# A nanobody against an Lrp/AsnC family regulator

The surface this nanobody covers is a short, acidic stretch of an Lrp/AsnC family transcriptional regulator from a Bacillota bacterium. It runs from a helix, through a proline-containing loop, into a strand. The structures and every verdict on binding here come from calculation, not experiment.

Target sequence, possibly one domain of the protein: MGLRAYFLLKVKSETGRDDLRNGVLELEEIPDVDYVEPVAGAFDLVVMTETPSSLEEITAKIAGLPWVDNFTTLRVVDLFDRQTPYPGEGA

Starting nanobody: QVQLVESGGGLVQVGGSLRLSCVVSGSIVDIGYMGWYRQAPGKRREMVADISSSGTTRYAGSVKGRFTISRDNAKKTSYLQMNNVKPEDTGVYYCRLKRLGSYWGQGTQVTVSS

In silico complex, binder last:
């Protein structure tokens, strides 16, 4: 039984575009990270994760990244237990 | 443009072996994190195995000891060696690449028959 969560990251203000790319590559190497989306607006990156039973390890890994300024965690809840239109046909 | 093409799927007897390949092509210099996922009809996609750019591997509990993931960076290819297959291994197997984005292949069918 896995836990899904989104980590909404703000990077440190001195982070250039090449540093952001390296940060995405670093995040992508973490097995529990499903994908990373660079975004515009209140946050810089959206990181979707899935972990076996707890968010503690992935949270600590993200918090330990020196280029991350802060982040907000959104834990996915199972409010309507029917076909969430997941990228469900595998996409 | 990045494309992932799986091959090697097909019919295999219980207890048999099969090797899947995933070739990455397009405008990409090197490959990063790669994985294999599978989906049986009516079920959610599940991770089977993955391998980091440095070669660190991870396996789902249901395949550990039977499946082996590997990579050949020069060929931009990932392999999934499936040994001692079981009926529950039946499904469509998808290759995944994470390299400044997340990319999926179109899948290859594996059917385990008794």
């Amino acid at each position: 039984m896995g836990l899904r969560a989104y980590f909404l990251l703000k990077v440190k203000s001195e982070t250039g575009r090449d540093d952001l790319r390296n940060g995405v590559l670093e995040l992508e190497e973490i097995p529990d990270v499903d994908y990373v989306e660079p975004v515009a607006g209140a946050f810089d990156l959206v990181v979707m994760t899935e972990t076996p039973s707890s968010l503690e390890e992935i949270t600590a890994k993200i918090a330990g990244l020196p280029w991350v300024d802060n982040f907000t965690t959104l834990r996915v809840v199972d409010l309507f237990d029917r076909q969430t239109p997941y990228p469900g046909e595998g996409a | 443009q990045v494309q992932l093409v799986e091959s090697g799927g097909g019919l295999v007897q219980v207890g048999g072996s099969l090797r899947l390949s995933c070739v990455v092509s397009g405008s990409i210099v090197d490959i990063g994190y790669m994985g294999w996922y599978r989906q049986a009809p009516g079920k959610r996609r599940e991770m089977v195995a993955d391998i980091s750019s440095s070669g660190t591997t991870r396996y789902a509990g249901s395949v550990k000891g039977r499946f082996t993931i590997s990579r050949d960076n020069a060929k931009k290819t990932s392999y999934l060696q499936m040994n001692n297959v079981k009926p529950e291994d039946t499904g469509v197997y998808y290759c995944r690449l994470k390299r400044l984005g997340s990319y999926w292949g179109q899948g290859t069918q594996v059917t385990v028959s008794s």

Numbering is sequential along each chain, with no antibody scheme. On the target, the helix presents R21, V24, L25, E28 and E29, the loop spans I30 to V33, and D34 and Y35 lie in the strand. Each round is compared with the parent sequence, the best design up to that point.

## Round 1: R58Y and R96T

The binder's R58, in CDR2, lies against target P31 and forms a salt bridge with D32. Its R96, in CDR3, pairs with target D34 and hydrogen-bonds to that residue's backbone. Replacing both is computed to be strongly unfavorable, and the parent stays. The variant has no reliable pose. Losing two positive charges opposite aspartates is the likely cause, though neither mutation is tested alone.

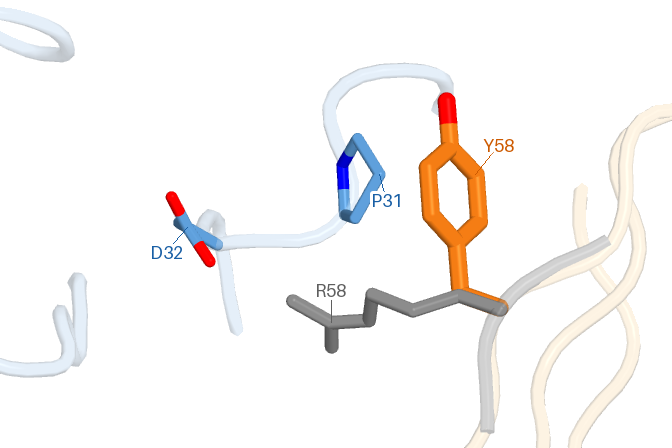
R58Y near target P31 and D32, with the variant overlaid on the parent's pose; in close-ups the old side chain is gray, the new one orange and target residues blue. Each close-up shows one of several predicted models, with close polar atoms joined by dashes; the text counts only contacts that most of the models share.

## Round 2: S102L

S102, in CDR3, only grazes target D34 and Y35. With leucine there, predicted affinity is essentially unchanged, so the mutation is not kept. L102 rests on Y35, but binder R96 loses its hydrogen bond to the D34 backbone, and the two effects may cancel.

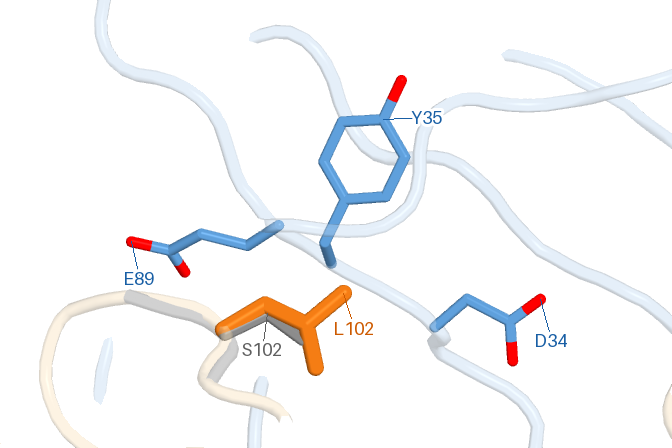
S102L with target D34, Y35 and E89.

## Round 3: S52T

S52, in CDR2, makes only marginal contact with target E29. The modelled interface improves with threonine, and this becomes the parent sequence. T52 is just as marginal, but binder Y33 gains a backbone hydrogen bond to E29. The effect is probably indirect, perhaps through the branched side chain settling the neighboring loops.

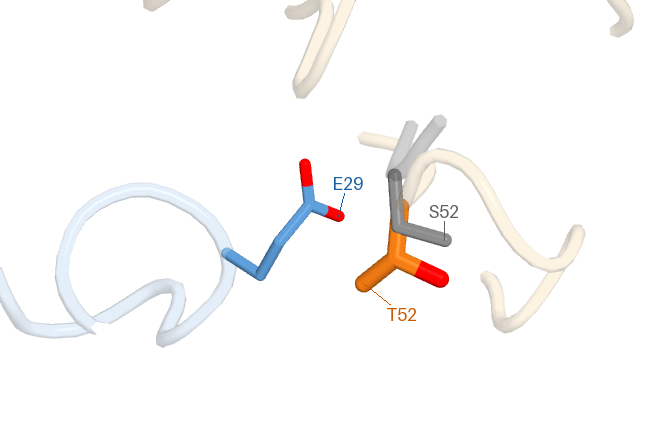
S52T beside target E29.

## Round 4: Y33E

The binder's Y33, in CDR1, leans on target P31 and bonds through its backbone to E29. Glutamate is predicted to destabilize the complex severely and is discarded. No dependable pose emerges, plausibly because the mutation removes a ring from the proline and brings negative charge toward target E28 and E29.

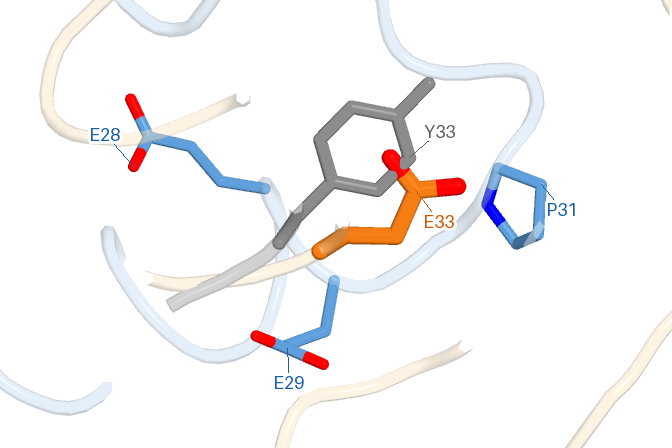
Y33E with target E28, E29 and P31.

## Round 5: S53Q and S102Q

S53, in CDR2, hydrogen-bonds to target E29 through both backbone and side chain, while S102 brushes target D34. The two glutamines are computed to be about neutral, and the parent stands. Q53 keeps only the backbone bond, and Q102 skims D34 and Y35. The contacts do not show what makes up for the missing bond.

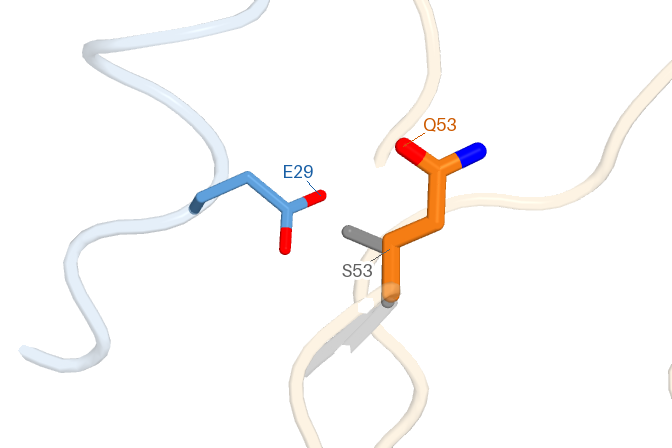
S53Q beside target E29.

## Round 6: K98E

K98, in CDR3, lies along target E28 and hydrogen-bonds to the backbone of E28, I30 and V33. Predicted affinity falls sharply with glutamate, and the mutation is dropped. The model cannot place the variant with confidence. The lysine's ammonium group suits the carbonyl oxygens where the helix ends, whereas a carboxylate cannot donate to them and would likely be repelled.

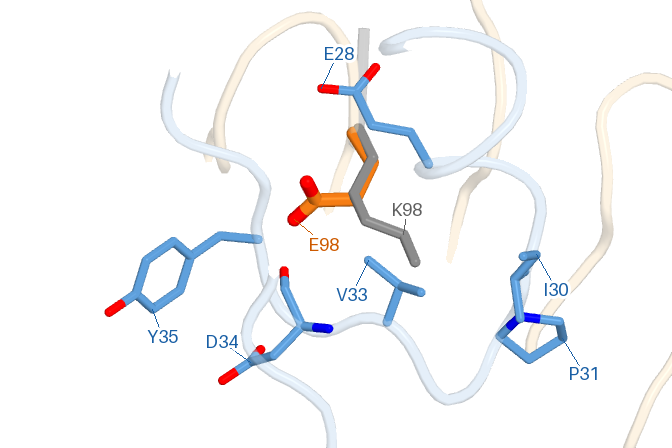
K98E overlaid on the parent's pose, with target E28, I30, P31, V33, D34 and Y35.

## Round 7: D50A and G101N

D50, in CDR2, is just within reach of target P31, and G101, in CDR3, bonds through its backbone to target E28. The modelled interface deteriorates drastically, so neither mutation is carried forward. There is no trustworthy pose to inspect. A side chain at 101 may crowd E28 or distort the loop, but losing D50 could also be responsible.

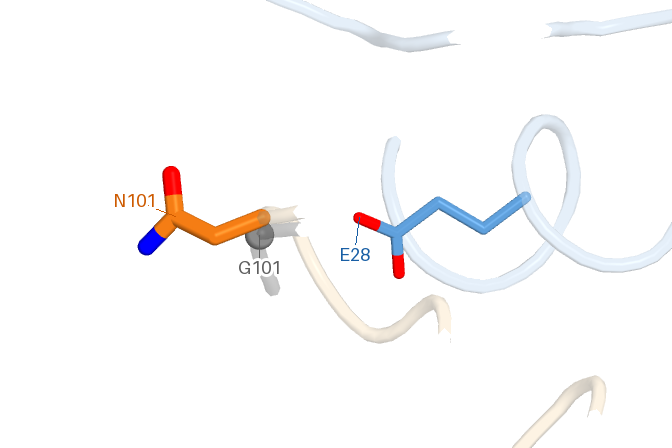
G101N overlaid on the parent's pose, beside target E28.

## Round 8: D50Q and G101H

The same two binder residues, D50 at the edge of target P31 and G101 bonded to E28, now become glutamine and histidine. This pair is computed to be highly unfavorable and is set aside. Again the binder has no settled placement. A need for glycine at 101 would fit both rounds, but so would a need for aspartate at 50.

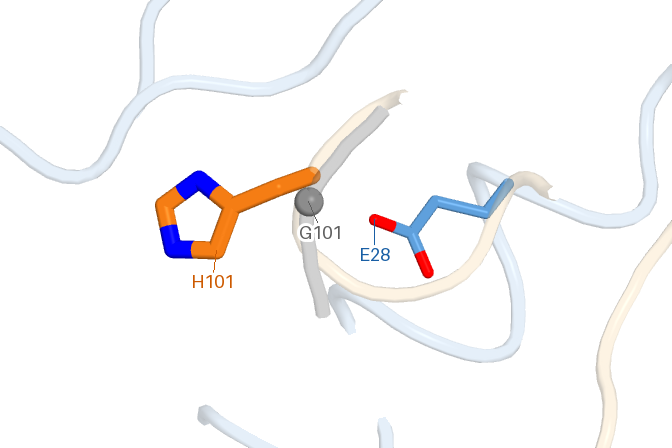
G101H overlaid on the parent's pose, beside target E28.

## Round 9: Y33F

This mutation takes the hydroxyl off binder Y33, which contacts target P31 and has a backbone bond to E29. Predicted affinity rises, and F33 joins T52 in the parent sequence. The backbone bond goes, but F33 packs against both E29 and P31, and binder R96 gains packing with D34. The ring seems to be what counts, and it may seat better without a polar tip.

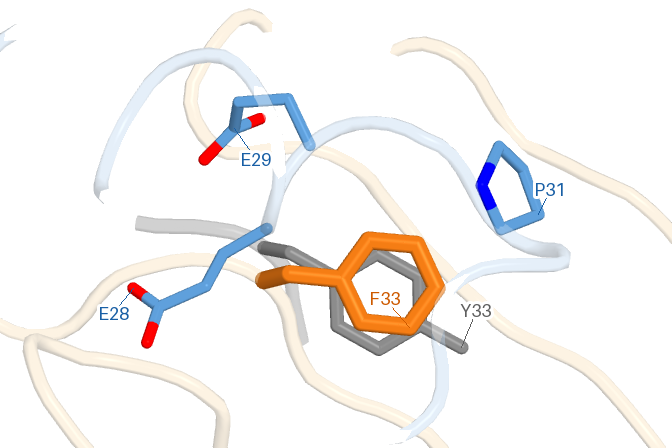
Y33F with target E28, E29 and P31.

## Round 10: S53A

Binder S53 still holds target E29 with two hydrogen bonds. Alanine is predicted to destabilize the complex, so serine stays. A53 retains only the backbone bond, suggesting that the hydroxyl contributes. Glutamine lost the same bond at no net cost in round 5, however, so its polarity or the accompanying S102Q may have compensated.

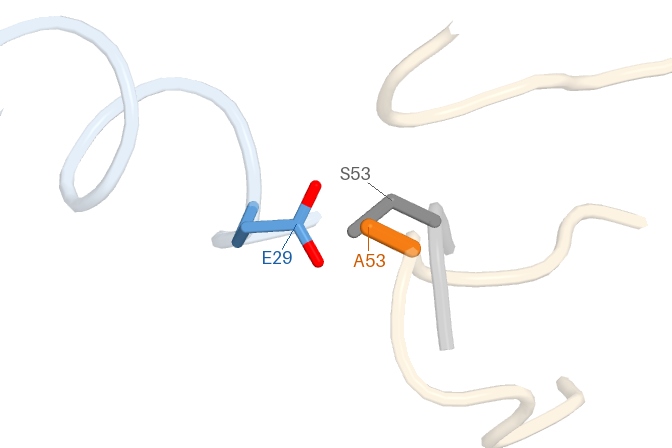
S53A beside target E29.

## Round 11: K98Y

Here tyrosine replaces the binder lysine that bonds to the backbone of target E28, I30 and V33. The modelled interface deteriorates badly, and the parent is retained. As with glutamate, no convincing pose is found. Since an uncharged replacement also fares poorly, the site probably needs a slender, positive donor that can reach all three carbonyls.

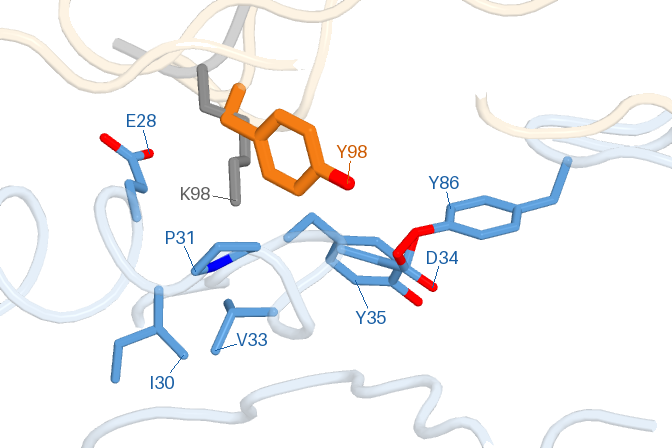
K98Y overlaid on the parent's pose, with target E28, I30, P31, V33, D34, Y35 and Y86.

## Round 12: V29D and S102L

The binder's V29, in CDR1, has no persistent contact with the target, and S102 lightly touches target D34 and Y35. Together the mutations are predicted to stabilize the complex, and both enter the parent sequence. D29 also stays clear, while L102 lies against Y35. Binder L100 gains packing with target R21, and R96 loses its packing with D34. S102L alone was neutral, but on an earlier parent, so the gain cannot be assigned to either mutation.

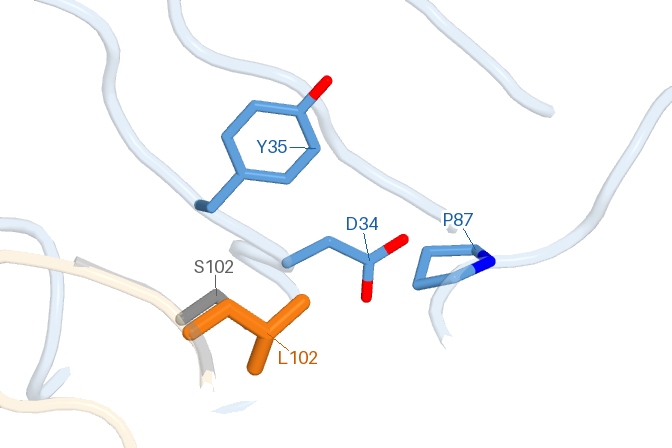
S102L with target D34, Y35 and P87.

## Round 13: F33W

Binder F33 sits against target E29 and P31. With tryptophan, predicted affinity falls steeply, and phenylalanine stays. W33 packs with E29 and makes a backbone bond to it, but loses P31. The indole is probably too large to sit on the proline as the single rings do.

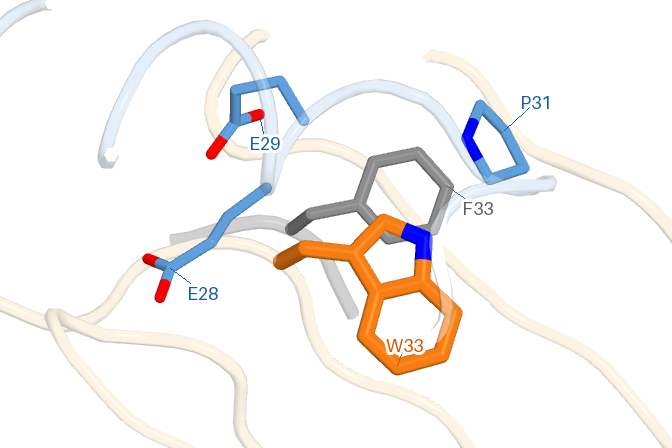
F33W with target E28, E29 and P31.

## Round 14: L100R

L100, in CDR3, nestles among R21, V24 and L25 on the target helix, with its backbone bonded to E28. Arginine is computed to be unfavorable and is not kept. R100 preserves the backbone bond but loses all three packing contacts. Binder R96 also loses its bond to the D34 backbone, and R99 is no longer close to the like-charged target R21. A positive side chain is probably a poor match for a nonpolar patch bordered by arginine.

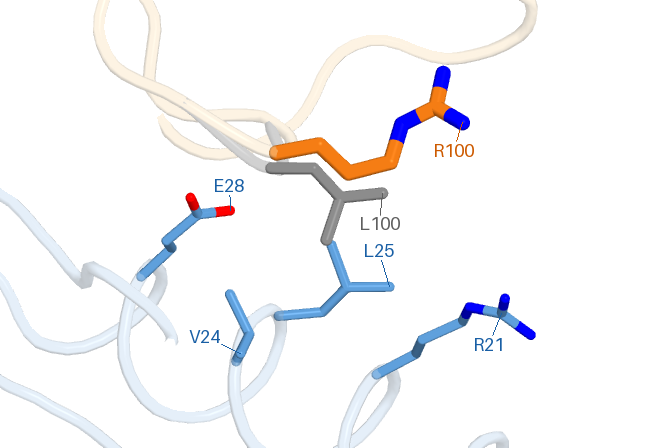
L100R with target R21, V24, L25 and E28.

## Round 15: L100F

The same leucine, on target R21, V24 and L25, now becomes phenylalanine. Predicted affinity holds about level, and the parent keeps leucine. F100 maintains all three contacts and the bond to E28. R96 and R99 change just as in round 14, which points to lost packing as the main cost of arginine.

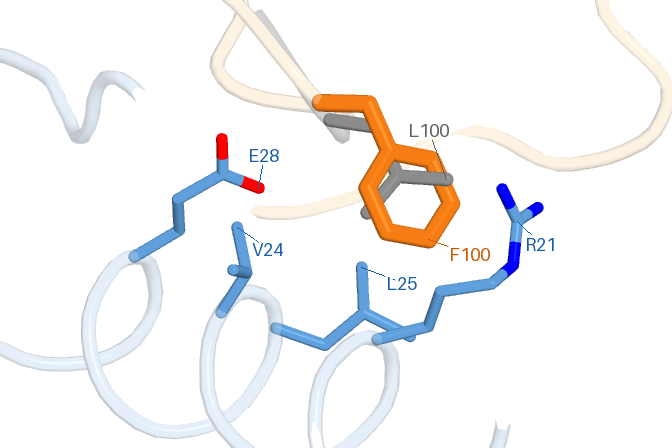
L100F with target R21, V24, L25 and E28.

## Round 16: D29E

The binder's D29 makes no lasting contact with the target. Lengthening it to glutamate leaves the modelled interface much the same, so aspartate stays. The new side chain finds no steady partner either, which likely explains the indifference.

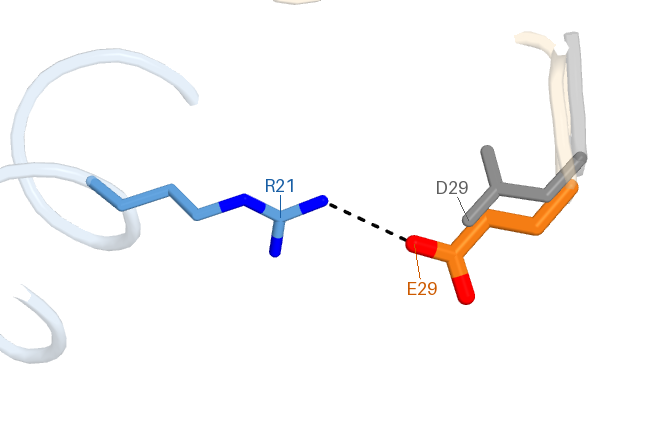
The binder's D29E, with target R21.

## The final design

The best design is that of round 12, carrying V29D, Y33F, S52T and S102L: QVQLVESGGGLVQVGGSLRLSCVVSGSIDDIGFMGWYRQAPGKRREMVADITSSGTTRYAGSVKGRFTISRDNAKKTSYLQMNNVKPEDTGVYYCRLKRLGLYWGQGTQVTVSS

Its modelled interface is confident and far better than the starting one. At its margins, framework residues R44 and W104 contact target M1 and P87, respectively.

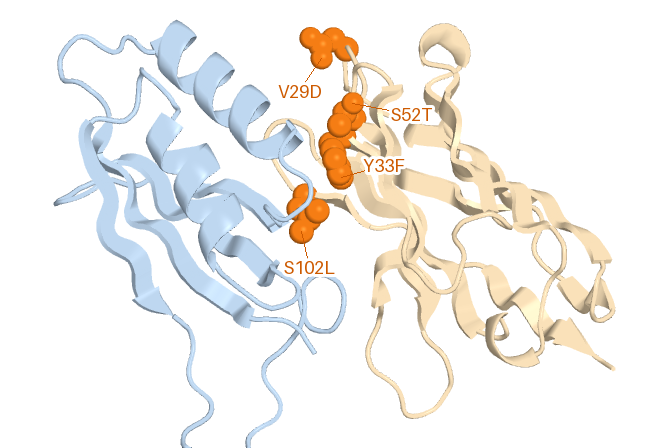
The final complex, with the target pale blue, the binder pale orange and side chains that differ from the start as orange spheres.

## What this target wants from a binder

The predictions favor positive charge aimed at the target's loop and strand. The clearest case is lysine at binder position 98, bonded to the backbone of target E28, I30 and V33. Arginines at 58 and 96, opposite D32 and D34, are supported as a pair.

They also favor nonpolar packing at two places. Position 33 needs a single aromatic ring against target P31, preferably phenylalanine, and position 100 takes leucine or phenylalanine against R21, V24 and L25. Near target E29, threonine is preferred to serine at 52, and serine to alanine at 53. Aspartate or glutamate at 29 does well alongside leucine at 102, though their separate contributions are unresolved.

The changes to avoid, on these predictions, are glutamate or tryptophan at 33, glutamate or tyrosine at 98, and arginine at 100. D50 and G101 are best left alone, since both attempts to replace them together are computed to be very costly.